A methionine at the start of a target helix sits at the heart of this binding site, where both helices of a 65-residue minibinder meet it. The target is an ester cyclase from Nitrososphaerota, or possibly one domain of it. Every structure and outcome here is a computed prediction, untested by experiment.

Target sequence: MSANEPLREIVRKLAKTFNDPQTREMSYFEFYDDSLIIHGFPTNLPRNKEGFKQFIYLLWNAFPDIRIIFDDIIIEENKVVCRYTLLGTHKGEFLGMPPTNKTFRVNGMTIFYFQDKKCVQRWNLVNMTSLIEQLKP

Starting binder: SLEDMDNWELFFLIAKLMRIYMNVRKAKEDNPGDGEIGELADDIMSILETIIDFLVEELSEREQQ

Folding the sequences together gives this model.
Amino acid sequence: MSANEPLREIVRKLAKTFNDPQTREMSYFEFYDDSLIIHGFPTNLPRNKEGFKQFIYLLWNAFPDIRIIFDDIIIEENKVVCRYTLLGTHKGEFLGMPPTNKTFRVNGMTIFYFQDKKCVQRWNLVNMTSLIEQLKP
Amino acid sequence: SLEDMDNWELFFLIAKLMRIYMNVRKAKEDNPGDGEIGELADDIMSILETIIDFLVEELSEREQQ
Repeated sequence: MSANEPLREIVRKLAKTFNDPQTREMSYFEFYDDSLIIHGFPTNLPRNKEGFKQFIYLLWNAFPDIRIIFDDIIIEENKVVCRYTLLGTHKGEFLGMPPTNKTFRVNGMTIFYFQDKKCVQRWNLVNMTSLIEQLKP
Repeated sequence: SLEDMDNWELFFLIAKLMRIYMNVRKAKEDNPGDGEIGELADDIMSILETIIDFLVEELSEREQQ
């Protein structure tokens, strides 16, 4: 078994948990170490696990049906790069924007850095222009 | 200044302007017989559309770099 198989299964479970409304609040943040450092997320939030939680709860509240699909998973040692698709329906307030009931489908990329099977650092880049254009009134 | 804003800060500004736009549109809808409110709302929405379009173009250019 290649050294990459455990990390591939971890990120597959991570996505499955993120997408499952029944288990995500209980289980999703267990994939992340308490020392987590985040990049490419809103800079008005702490760049740690607490800030990451705040942002993810905002996402789940605004887009209750949100799904992430990892279209490509590329693994190099302890780093996992995912090209992803994010989908959802704008049902709640998001960063000051009232719900529009519009659906969206946007692309993004993220890098997970793992240590002892927990994510200790995450980089993210999402197509913000595409999101705005799809949610505009 | 606009050049000092990162992409998330620019996103937040655009979102705030969209909220104002939606509030002005609602004020117009809530006052259908008031020509003065309607004209003022149209003027404000037109200005906001121009600003939003400019800022979205700026964000788009940054994302293509």

That methionine is the target's Met128. Each round mutates the current lead, meaning the best design so far, beginning with the starting binder.

## Round 1: position 60

Q: Ser60, in binder helix 2, touches target Thr129 and makes a backbone hydrogen bond to it. Which direction does predicted binding move with S60R?

A: Nowhere; it stays about flat, and the starting design remains the lead. Arg60 keeps the Thr129 contacts and adds a salt bridge to target Glu133, while binder Met18 loses touch with target Ile132. The gain and loss may offset each other.

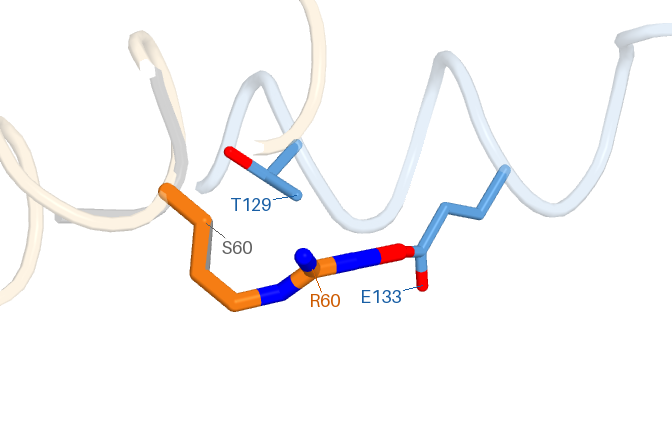
S60R, with the old side chain in gray, the new one in orange, and target Thr129 and Glu133 in blue. In every panel, a dashed line is a polar contact in that particular model; the text follows the consensus of the predictions, so the two can differ.

## Round 2: position 12

Q: Phe12, in binder helix 1, lies against target loop residues Pro42, Asn44 and Leu95. Is F12I a gain, a loss or neutral for predicted binding?

A: A gain, and F12I is carried forward. Ile12 touches only Leu95, so added contact cannot explain the improvement. Perhaps the smaller hydrophobic side chain fits more easily between these loops.

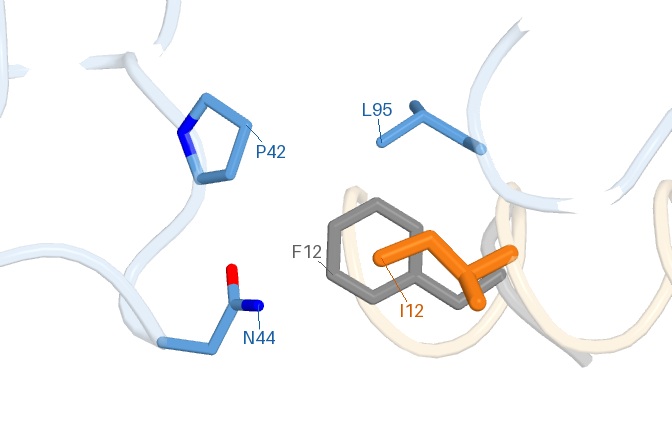
F12I beside target Pro42, Asn44 and Leu95.

## Round 3: position 63

Q: Glu63, in binder helix 2, touches target Asn127 and Met128 and hydrogen-bonds to the backbone of Met128 and Thr129 and to the Thr129 side chain. Which way does modelled affinity move with E63H?

A: Sharply downward, so the lead stands. His63 still touches Asn127 and Met128, and binder Arg19 gains contact with target Gly96, but the hydrogen bonds vanish. A carboxylate suits the exposed backbone NH groups at the start of a helix, and histidine probably cannot cap them in the same way.

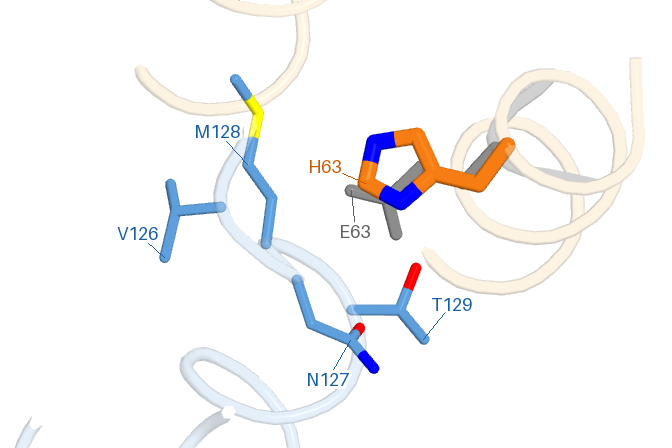
E63H with target Val126, Asn127, Met128 and Thr129.

## Round 4: positions 6 and 56

Q: Asp6, in a binder loop, hydrogen-bonds to target Thr43, while Val56 in helix 2 rests against target Glu133. What is the direction of any predicted change in binding with D6T/V56R?

A: Downward: it deteriorates greatly, and neither mutation is kept. The binder cannot be placed reliably on the target. Losing the aspartate's hydrogen bond or crowding a long, charged arginine into the interface could be responsible, but the effects cannot be separated.

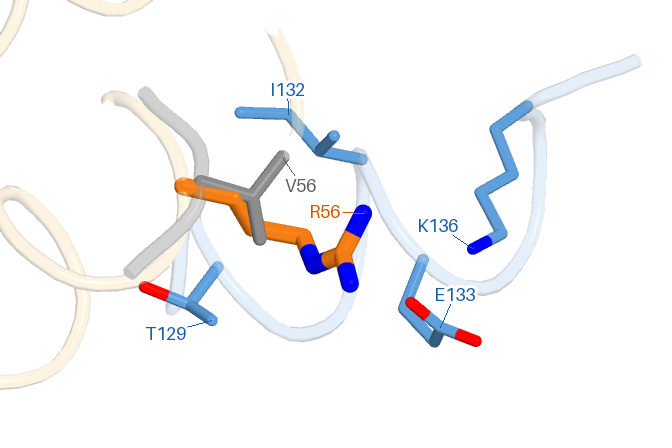
V56R near target Thr129, Ile132, Glu133 and Lys136.

## Round 5: position 19

Q: Arg19, in binder helix 1, leans on target Pro98. Is R19F expected to make the binder stickier?

A: No, far less sticky in the prediction, and the mutation is dropped. No trustworthy arrangement of the complex emerges. A rigid, uncharged ring may be a poor substitute for flexible, charged arginine beside this target loop.

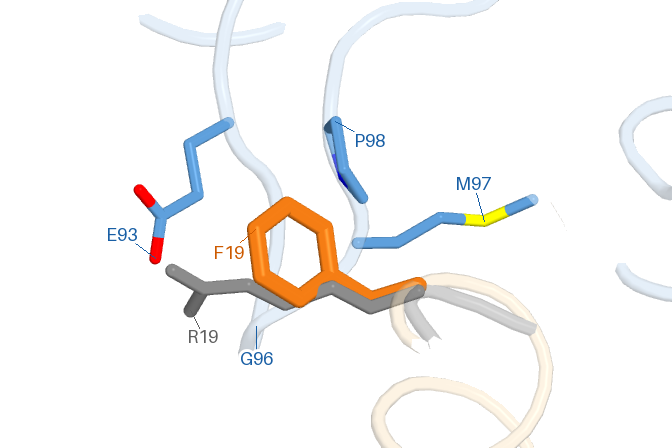
R19F overlaid on the earlier design's pose, with target Glu93, Gly96, Met97 and Pro98.

## Round 6: position 60

Q: Binder Ser60 still has its contact and backbone hydrogen bond with target Thr129. Is S60L a predicted upgrade over the current lead?

A: No, it is a large downgrade, and serine stays. The binder's placement becomes uncertain, leaving no contacts to interpret. Since the longer arginine is tolerated here, the trouble is more likely leucine's branched shape or nonpolar character than size alone.

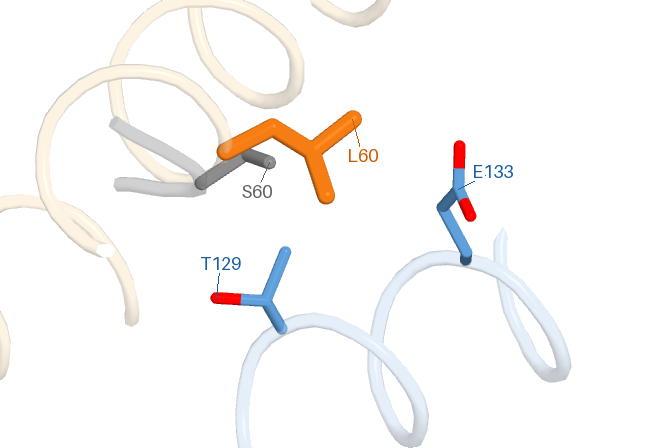
S60L beside target Thr129 and Glu133.

## Round 7: position 21

Q: Tyr21, in binder helix 1, sits against target Pro137. Which direction does computed binding move with Y21F?

A: It stays essentially level, so the lead keeps its tyrosine. Phe21 meets Pro137 too, which suggests that the ring supplies this contact and the hydroxyl adds little.

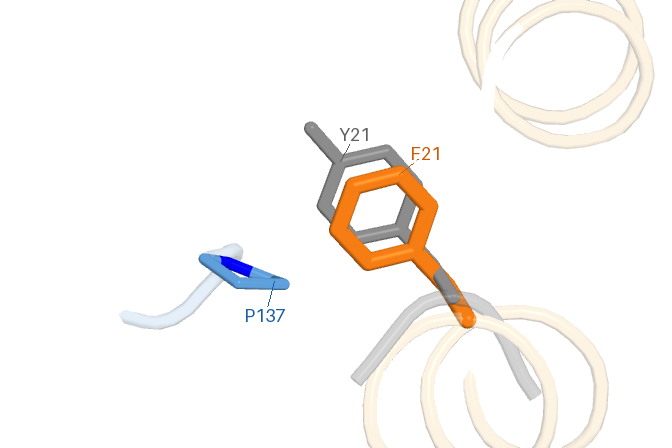
Y21F next to target Pro137.

## Round 8: position 56

Q: Val56, in binder helix 2, contacts target Glu133. Does V56I count as a gain, a loss or neutral for predicted binding?

A: A gain, and V56I joins F12I in the lead. Ile56 keeps Glu133 and also reaches target Ile132 and Lys136. Its extra carbon probably fills space along the target helix, where even charged residues offer nonpolar stems to lie against.

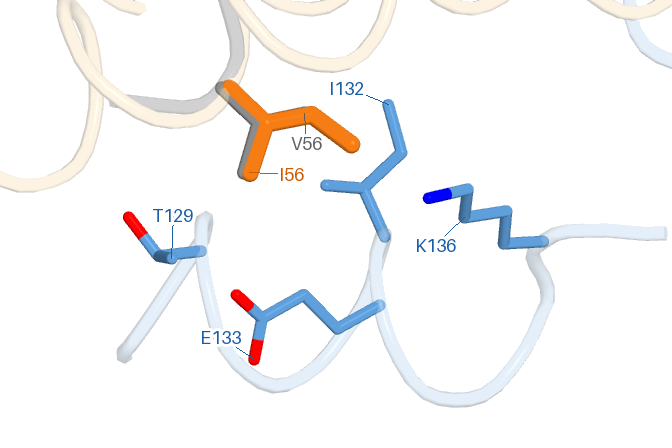
V56I with target Thr129, Ile132, Glu133 and Lys136.

## Round 9: position 19

Q: In the current lead, binder Arg19 touches target Pro98, forms a salt bridge with Glu93 and hydrogen-bonds to the Gly96 backbone. Which way does expected affinity move with R19M?

A: Steeply downward, so arginine is retained. Met19 touches Gly96 and Pro98 but makes neither polar interaction. Together with the phenylalanine result, this suggests that the loop prefers a positively charged hydrogen-bond donor to a purely hydrophobic partner.

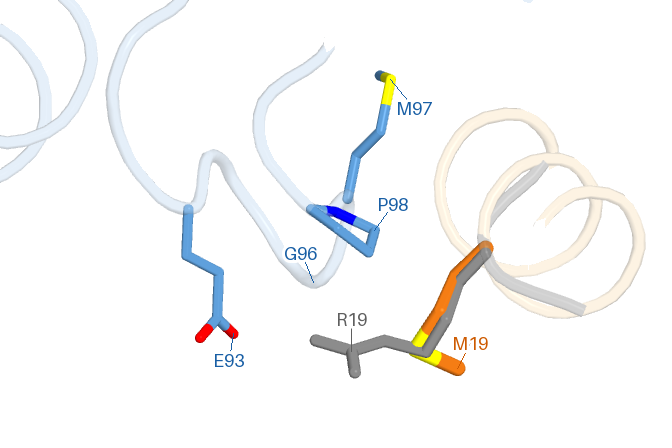
R19M beside target Glu93, Gly96, Met97 and Pro98.

## Round 10: positions 25 and 63

Q: Arg25, in binder helix 1, only grazes target Pro137. Binder Glu63 touches target Asn127 and hydrogen-bonds to Met128 and Thr129. In what direction, if any, does predicted binding change with R25M/E63Y?

A: Downward, by a wide margin, and both mutations are discarded. The complex has no dependable geometry. Tyrosine removes the carboxylate that caps the target helix, but this pair alone cannot show which mutation does the damage.

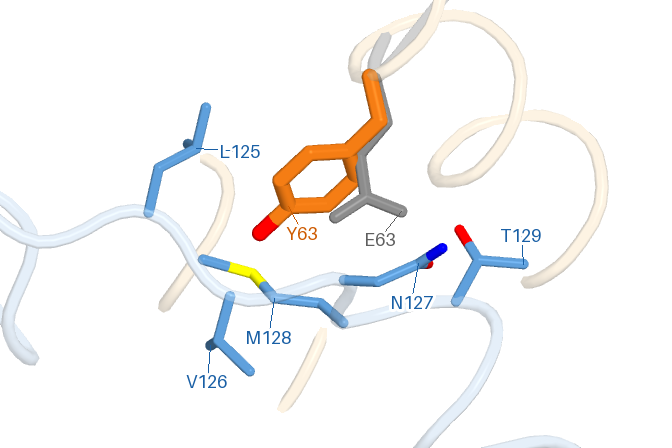
E63Y overlaid on the earlier design's pose, with target Leu125 through Thr129.

## Round 11: position 25

Q: Binder Arg25 has just that glancing contact with target Pro137. Does R25M alone make the modelled binder stickier?

A: No, it is predicted to be much less sticky, and the lead is unchanged. Again the binder finds no convincing position, a result that so faint a contact does not explain. Because R25M is harmful by itself, the previous round gives no separate verdict on E63Y.

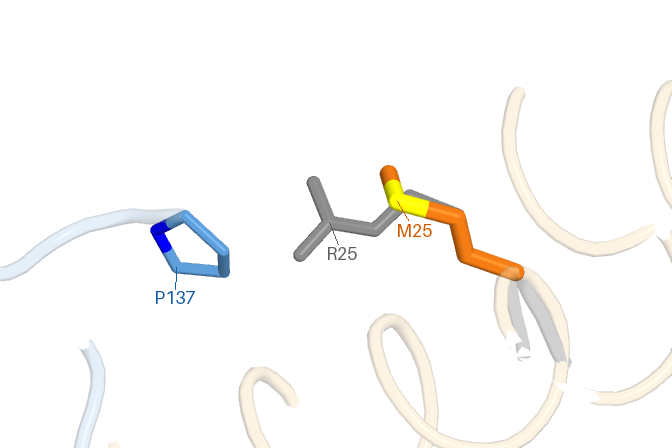
R25M overlaid on the earlier design's pose, with target Pro137.

## Round 12: positions 15 and 60

Q: Ala15, in binder helix 1, touches target Met97, and binder Ser60 contacts target Thr129. Is A15F/S60R an upgrade over the current lead for predicted binding?

A: Yes, it is an upgrade, and both mutations are carried forward. Phe15 nestles among target Phe94, Leu95, Met97, Ile132 and Leu135. Arg60 still touches Thr129, loses the backbone hydrogen bond and forms a salt bridge with Glu133. Among other shifts, binder Trp8 trades target Leu95 and Val126 for closer contact with Gly40, and binder Arg19 loses its Glu93 salt bridge.

Filling a hydrophobic hollow with the new ring is a plausible explanation, since S60R alone is neutral in the starting design. A15F is not tested alone, however, so the credit stays with the pair.

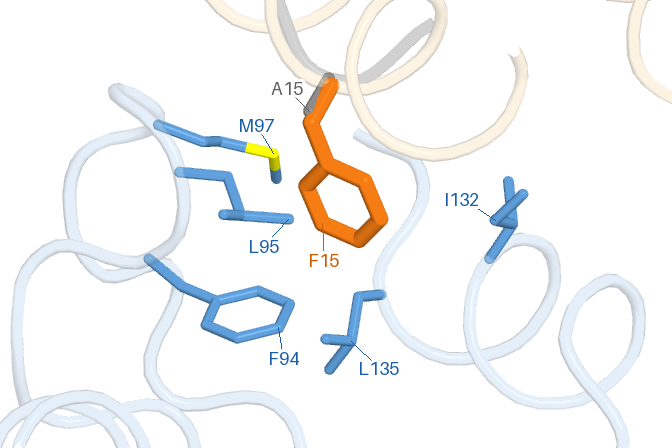
A15F among target Phe94, Leu95, Met97, Ile132 and Leu135.

## Round 13: position 23

Q: Asn23, in binder helix 1, makes no lasting contact with the target. Which direction does predicted binding move with N23R?

A: Nowhere to speak of, and the mutation is not adopted. Arg23 finds no consistent partner either, which probably explains why the added length and charge matter so little.

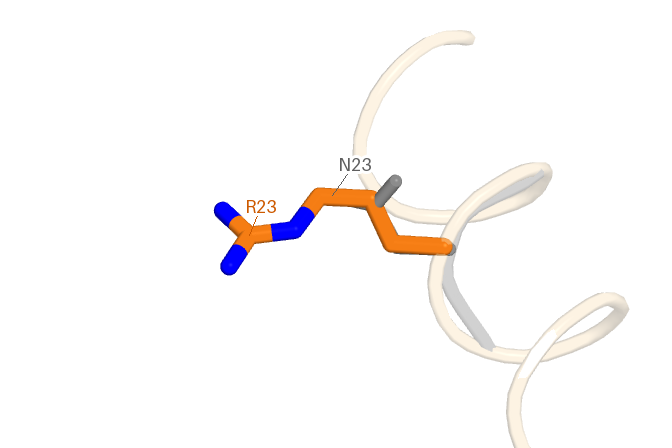
N23R, with no target residue near enough to be drawn.

## Round 14: position 63

Q: Binder Glu63 rests against target Met128 and Thr129, hydrogen-bonding to their backbone and the threonine hydroxyl. Is E63W a gain, a loss or neutral for computed binding?

A: A large loss, so glutamate stays. Trp63 lies against target Leu125, Val126 and Asn127 instead, without the hydrogen bonds. As with histidine, contact from a ring seems unable to replace the helix cap.

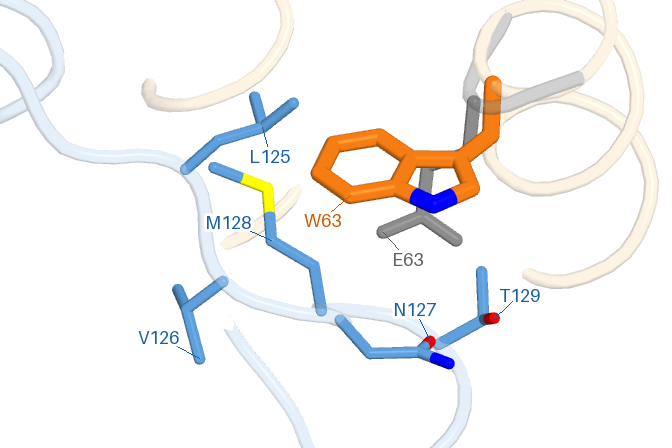
E63W with target Leu125 through Thr129.

## Round 15: position 8

Q: Trp8, in binder helix 1, hydrogen-bonds to the backbone of target Gly40 and fits against Gly40, Phe41, Pro42, Phe55 and Met128. Which way does predicted affinity move with W8M?

A: Far downward, and the lead keeps tryptophan. Met8 touches only Phe41 and Pro42. Nearby, binder Asp6 lets go of target Thr43, and binder Asn7 leaves target Met128. The indole's broad face and NH donor, both absent from methionine, probably anchor this end of the helix.

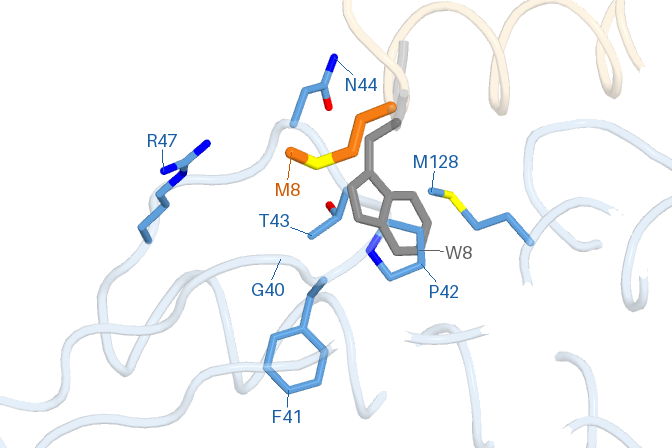
W8M with target Gly40 through Asn44, Arg47 and Met128.

## Round 16: positions 11 and 22

Q: In binder helix 1, Phe11 contacts target Phe94, Leu95, Met128, Leu131 and Ile132, while Met22 contacts target Met97, Pro98, Thr100 and Pro137. What is the direction of any change in modelled binding with F11R/M22L?

A: Downward: it deteriorates severely, and neither mutation is kept. Arg11 retains only Met128 and Ile132, and Leu22 loses Thr100. Binder Asn7, Trp8 and Phe15 also shed contacts, although binder Ile52 reaches target Lys136. Placing a charge in a hydrophobic patch is a likely cost, but neither mutation is tested separately.

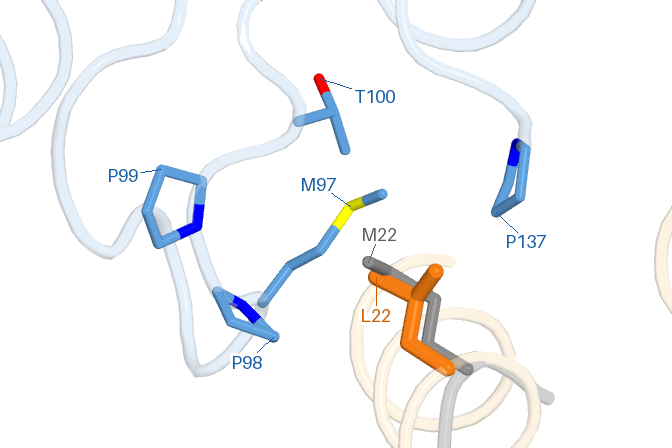
M22L with target Met97 through Thr100 and Pro137.

## What this target wants

The best design is the round 12 lead, carrying F12I/A15F/V56I/S60R. It is predicted to bind far better than the starting binder, and its interface is modelled with confidence.

Final binder: SLEDMDNWELFILIFKLMRIYMNVRKAKEDNPGDGEIGELADDIMSILETIIDFLIEELREREQQ

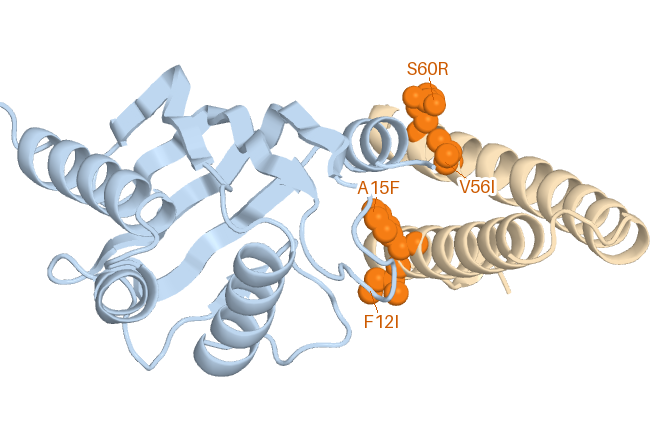
The whole final complex, with the target in pale blue, the binder in pale orange and the F12I/A15F/V56I/S60R side chains as orange spheres.

The predictions favor an aromatic core on binder helix 1. Trp8 meets the target's Gly40 loop and Met128, while Phe11 and Phe15 cover the hydrophobic surface around target Phe94, Leu95 and Ile132. Beside this core, isoleucine is preferred to phenylalanine at binder position 12 and to valine at 56, so fit appears to matter more than bulk.

Around the edge, they favor binder Glu63 to cap the target helix at Met128 and Thr129, and binder Arg19 beside target Gly96 and Pro98. Binder Arg25 is also worth keeping, though its contacts do not show why. Position 60 accepts polar serine or arginine, 21 accepts tyrosine or phenylalanine, and 23 accepts asparagine or arginine.

They disfavor aromatic replacements for Glu63, methionine in place of Trp8, and the hydrophobic substitutions tried at 19, 25 and 60. Arginine at 11 or 56 also looks risky, although that evidence comes only from paired mutations.